Interviewer: What is the target?

Designer: It is a Bacteroidota protein containing a secretion system C-terminal sorting domain. Every structure and outcome we discuss is a computed prediction, with no experimental confirmation.

Interviewer: The target sequence is MKQAIILSFLTLLLYVNVQAQDATNAVKVFPNPATNVVNIIGLLNTSTAQITIRDINGNQVLHHQWRIKNNALNIPISNLKKGIYLISIRSDLQTIQRKFYKQ

The starting minibinder, 84 residues long, is DPLEILRIAKKILEKMVDTFIKNLRFLLVRKVQQNPELSEEEKERKEKAIKRLLKILKKLLFRFVDDFFKDLKKEVIEEIENHN

The two are predicted to dock like this:
Amino acid sequence: MKQAIILSFLTLLLYVNVQAQDATNAVKVFPNPATNVVNIIGLLNTSTAQITIRDINGNQVLHHQWRIKNNALNIPISNLKKGIYLISIRSDLQTIQRKFYKQ
Amino acid sequence: DPLEILRIAKKILEKMVDTFIKNLRFLLVRKVQQNPELSEEEKERKEKAIKRLLKILKKLLFRFVDDFFKDLKKEVIEEIENHN
Repeated sequence: MKQAIILSFLTLLLYVNVQAQDATNAVKVFPNPATNVVNIIGLLNTSTAQITIRDINGNQVLHHQWRIKNNALNIPISNLKKGIYLISIRSDLQTIQRKFYKQ
Repeated sequence: DPLEILRIAKKILEKMVDTFIKNLRFLLVRKVQQNPELSEEEKERKEKAIKRLLKILKKLLFRFVDDFFKDLKKEVIEEIENHN
């Protein structure tokens, strides 16, 4: 009896973790390569999210606090130099990291 | 050291509970936001309710973990005392 309850709980933990990971994988960044704008879709709406873009050296080139609406963000990047960047989006609901290439 | 092993195992299980709650919150809020039949006001209300309920669930799960490891610790101490 107790062994079945514990096994069921561990199975539920695994299931929930896998489902959350799958849902996070639905977050997409485009276009890539990007020129003037990076679009991120599949986000959860939230009143406050911390958005950070870092270059390959770890230098923070953008940091904003924005509301997420329509499950998306559109970030102008015309001022960024050509190269690879890591975008991080953090809110109370999710943490997302994605790479993109600025051309 | 069997008591140190229990302490580490408890920390691991606590981390697993915290991750489970965060992931469950994410999935439930996502389901609310994807429901086209809900107004924006109703979505906000349901999201707040989800967060409150999961906070309570987290406390209950941590209490269960504490009680479970308290019992295990007692058994380990008794075994150590019986071998001395």

Where do they meet?

Designer: The binder's first helix follows a helical stretch of the target, from Leu12 to Ala23, and reaches target loops at Leu44, Asn45, Asn71, Asp92 and Leu93. Its second helix touches target Phe9. Each variant is compared with the parent, the best design so far.

Interviewer: What does Leu27Asn do to the binder?

Designer: It is neither a better nor a poorer predicted binder, so the parent stays. Leucine lies against target Gln19 and Ala20, whereas asparagine only grazes target Ala23. The pose shifts, and binder Asn23 loses its hydrogen bond to target Asn17. New contacts, such as binder Phe26 with target Thr24, may compensate.

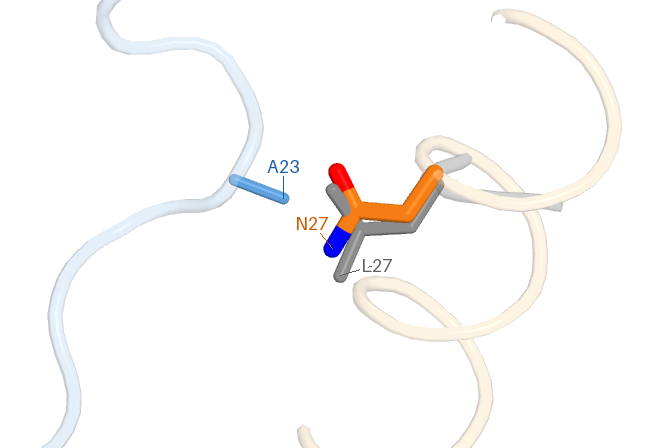
Leu27Asn near target Ala23, with the old binder laid onto the new pose, the old side chain gray, the new one orange and the target blue. The close-ups each come from a single predicted structure, whose polar contacts are dashed; the description keeps to bonds found in a majority of the models.

Interviewer: And Phe20Met, Asn23Val and Leu61Phe together?

Designer: That variant is a poorer predicted binder. Met20 keeps target Leu13 and Val16 but loses Leu12, and Val23 cannot make asparagine's hydrogen bond to target Asn17. Phe61 meets target Phe9, as leucine does. No single substitution can be blamed.

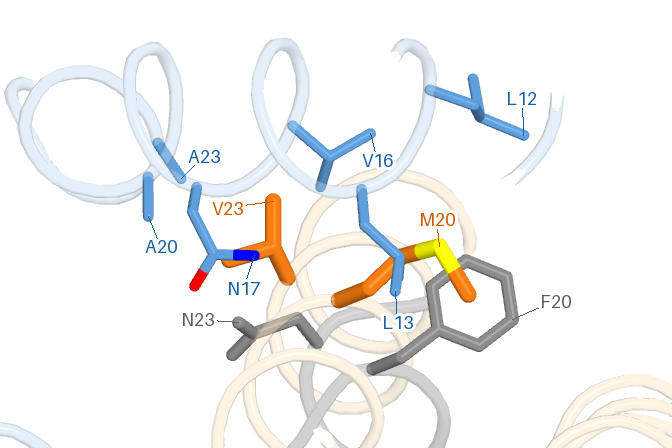
Phe20Met and Asn23Val with target Leu12, Leu13, Val16, Asn17 and Ala20.

Interviewer: What about Phe26Tyr, Val29Thr and Ile50Val?

Designer: They give a better predicted binder, which becomes the parent. Tyr26 trades target Ala20 for Thr24 while keeping Ala23, Leu44 and Gln94. Thr29 adds target Leu44 to its Leu93 contact, and position 50 has no lasting target contact either way. Binder Arg25 replaces Lys51 in the salt bridge to target Asp92. The added hydroxyls may suit this partly polar patch, but the credit belongs to the group.

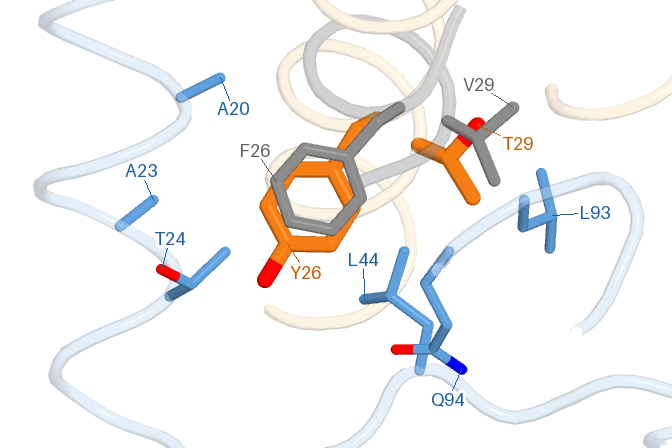
Phe26Tyr and Val29Thr with target Ala20, Ala23, Thr24, Leu44, Leu93 and Gln94.

Interviewer: How does Asn23Ile fare?

Designer: It is a far poorer predicted binder, with no reliable placement on the target. The parent's asparagine rests against target Asn17 and Ala20 and hydrogen-bonds to Asn17. Isoleucine, like the earlier valine, is nonpolar and branched near the backbone, so I infer that a polar amide fits better here.

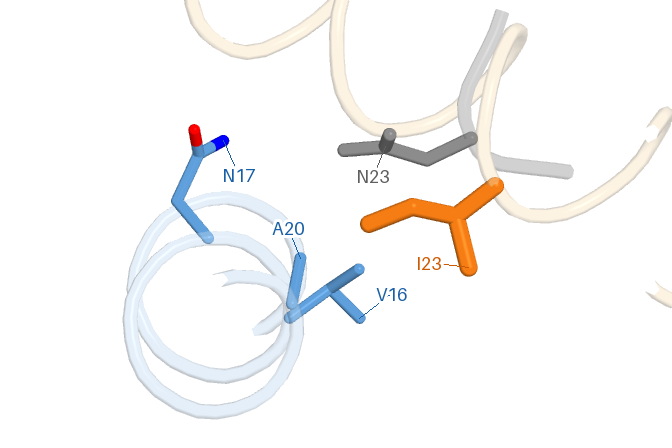
Asn23Ile with target Val16, Asn17 and Ala20.

Interviewer: What happens with Leu61Met, on the second helix?

Designer: We get a better predicted binder, and this substitution carries forward. Both side chains touch target Phe9, but now binder Leu13 and Phe64 do too, and Phe64 also reaches target Ile5. Flexible, unbranched methionine probably lets its neighbors settle around the target's ring.

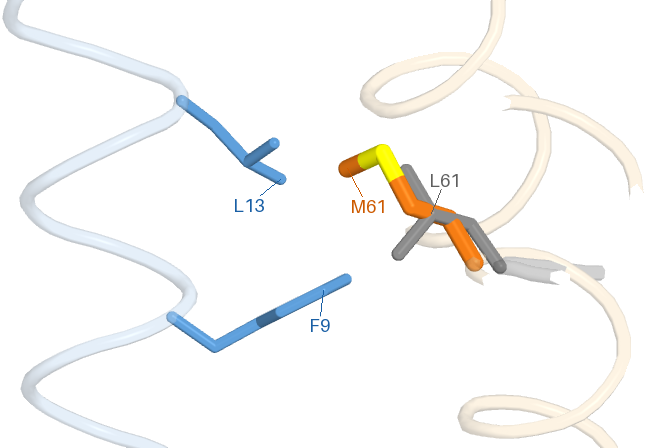
Leu61Met with target Phe9 and Leu13.

Interviewer: And next door, Leu60Ala?

Designer: Predicted binding is essentially unchanged, and the parent stays. Neither side chain makes a persistent target contact, which plausibly explains why trimming it matters little.

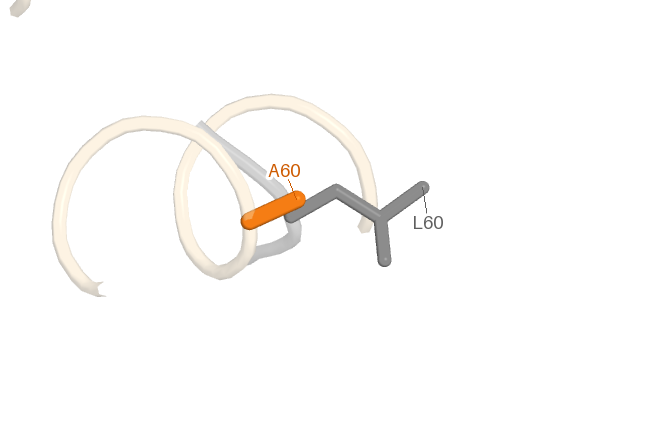
Leu60Ala, with no target residue near enough to be drawn.

Interviewer: Suppose Thr19Tyr, Leu27Tyr and Met61Tyr come together?

Designer: The result is a much poorer predicted binder. Position 19 still just brushes target Asn17, while Tyr27 keeps target Gln19 but loses Ala20. Tyr61 touches target Phe9, but binder Leu13 and Val17 no longer do. The large rings may disturb the packing, though their effects cannot be separated here.

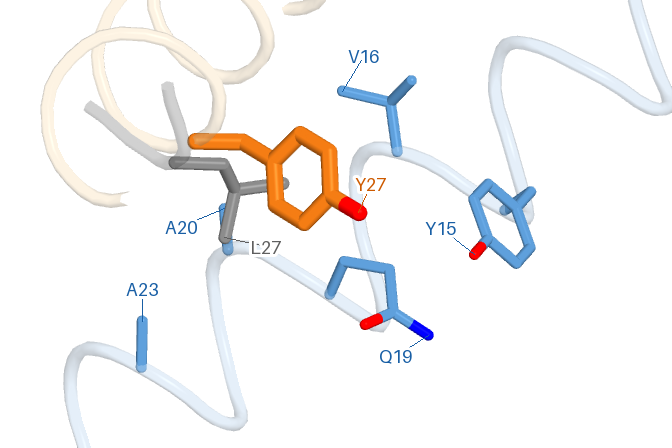
Leu27Tyr with target Tyr15, Val16, Gln19, Ala20 and Ala23.

Interviewer: What does Phe20Thr do?

Designer: This variant is a better predicted binder and takes over as parent. Threonine gives up target Leu12, keeps Leu13 and Val16, and adds a hydrogen bond to Asn17. Binder Met16 also loses target Leu10. With both a methyl and a hydroxyl, threonine seems suited to this border between hydrophobic and polar surface.

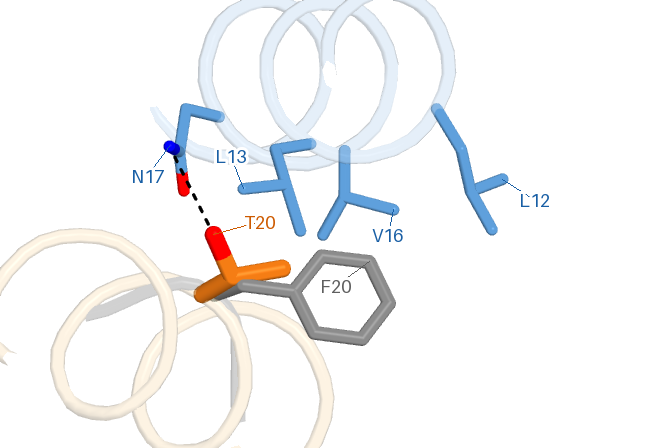
Phe20Thr with target Leu12, Leu13, Val16 and Asn17.

Interviewer: What about Leu27Val?

Designer: Valine makes it a poorer predicted binder. The shorter side chain touches target Ala20 but loses Gln19. Binder Arg30 leaves target Ala23 and hydrogen-bonds to the backbone of target Gly42, apparently without making up the difference.

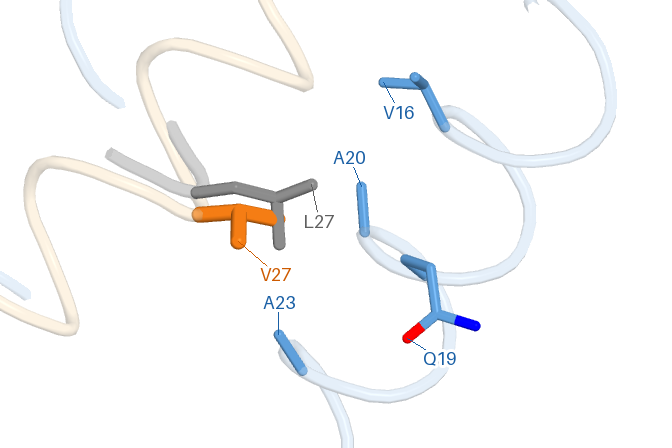
Leu27Val with target Val16, Gln19, Ala20 and Ala23.

Interviewer: And Leu27His?

Designer: That is a far poorer predicted binder. Histidine holds neither of leucine's contacts, and binder Arg30 makes the same switch. Since asparagine is tolerated, albeit in a shifted pose, polarity alone is an unlikely cause. Shape may matter more, as asparagine resembles leucine in length and branching.

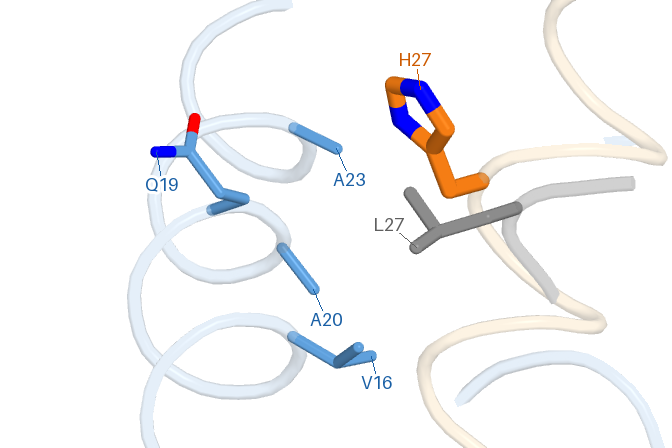
Leu27His with target Val16, Gln19, Ala20 and Ala23.

Interviewer: How do Leu13Ile, Thr20Ile and Leu27Met work out?

Designer: Together they make a much poorer predicted binder. Binder Ile13 loses target Phe9, as does binder Met61. Ile20 retains target Leu13 but loses Val16 and the hydrogen bond to Asn17. Met27 preserves leucine's contacts, which points toward the other substitutions without clearing it.

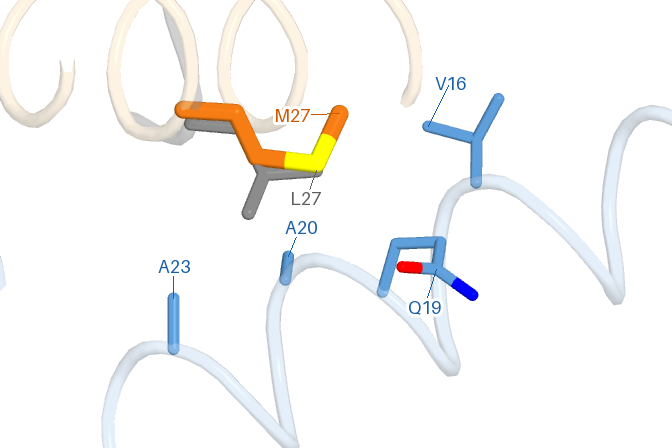
Leu27Met with target Val16, Gln19, Ala20 and Ala23.

Interviewer: What about Thr19Tyr alone?

Designer: It is about as good a predicted binder as the parent, which stays. Tyrosine lies against target Asn17, where threonine hardly reaches, to no evident benefit. This suggests the earlier tyrosine variant suffers from positions 27 or 61, although its parent differs.

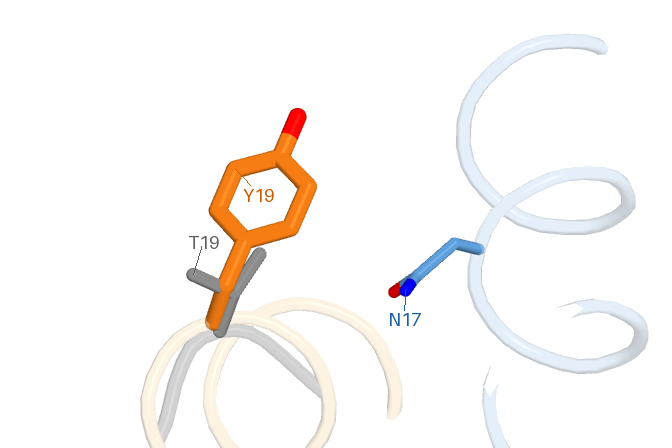
Thr19Tyr beside target Asn17.

Interviewer: And Gln33Arg?

Designer: A poorer predicted binder results. Arginine keeps target Leu44 and the hydrogen bond to the backbone of Asn45, but loses glutamine's packing against Asn45 and hydrogen bond to Asn71. It forms a salt bridge with target Asp92 while binder Arg25 loses its own, so the charge seems merely to displace an existing partner.

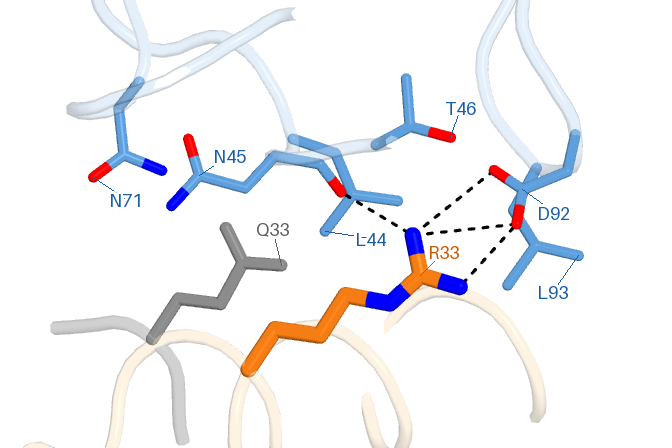
Gln33Arg with target Leu44, Asn45, Asn71, Asp92 and Leu93.

Interviewer: What comes of Arg25Tyr, Thr29Ile and Val65Leu?

Designer: The variant is a far poorer predicted binder. Tyr25 touches target Asp92 and Leu93 but cannot form arginine's salt bridge, which passes to binder Lys51. Ile29 keeps target Leu44 and Leu93. Leu65 keeps target Phe9, though binder Leu13 loses it. Either end of the interface could be responsible.

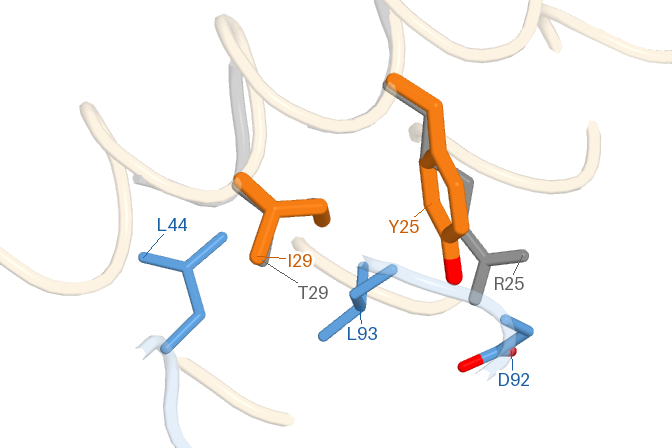
Thr29Ile and Arg25Tyr with target Leu44, Asp92 and Leu93.

Interviewer: And Leu24Phe, Leu27Val and Asp71Tyr?

Designer: Those yield a much poorer predicted binder. Phe24 still meets target Val16, Val27 here reaches both target Gln19 and Ala20, and position 71 still only skims target Lys2. Binder Arg30 loses target Ala23. Val27 is unfavorable alone, but the contacts do not explain so large a drop.

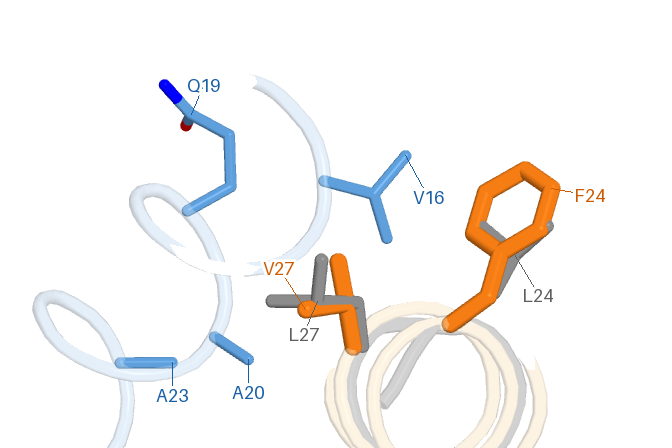
Leu27Val and Leu24Phe with target Val16, Gln19, Ala20 and Ala23.

Interviewer: What about Leu24Tyr, Gln33Ser and Phe64Val?

Designer: This is a far poorer predicted binder. Tyr24 keeps target Val16, but short Ser33 scarcely reaches target Leu44, Asn45 and Asn71, losing glutamine's hydrogen bonds. Val64 keeps target Ile5 and Phe9 but loses Ile6. Lost reach is a plausible cause, though no substitution is isolated.

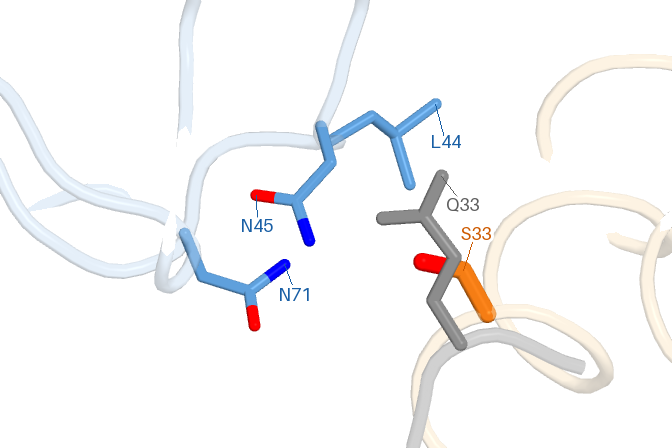
Gln33Ser with target Leu44, Asn45 and Asn71.

Interviewer: Which design is best overall?

Designer: The one carrying Phe20Thr, Phe26Tyr, Val29Thr, Ile50Val and Leu61Met. It is a far better predicted binder than the start, with a confidently modelled interface.

Its sequence is DPLEILRIAKKILEKMVDTTIKNLRYLLTRKVQQNPELSEEEKERKEKAVKRLLKILKKLMFRFVDDFFKDLKKEVIEEIENHN

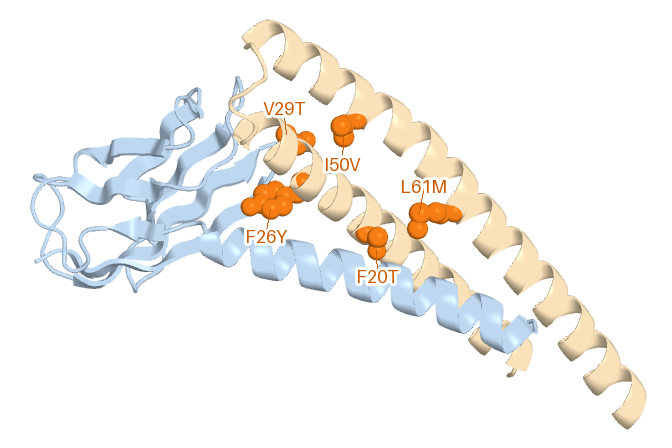
The final complex, with the target pale blue, the binder pale orange and side chains that differ from the start as orange spheres.

Interviewer: So what does this target want from a binder?

Designer: The predictions favor a hydrophobic cluster around target Phe9, made of binder Leu13, Val17, Phe64, Val65 and a flexible Met61. Target Asn17 calls for compact hydrogen-bonding partners, binder Thr20 and Asn23. Binder Leu27 fits against target Gln19 and Ala20. Near the target's loops, binder Tyr26 and Thr29 supply packing, Arg25 pairs with target Asp92, and Gln33 provides a neutral amide long enough to reach target Asn45 and Asn71.

The predictions argue against isoleucine at binder position 23, valine or histidine at 27, and arginine at 33. Nonpolar replacements for Thr20 and rings at 24 or 61 also look unpromising, though only in combinations. Positions 19 and 60 tolerate the substitutions tried, without any predicted gain.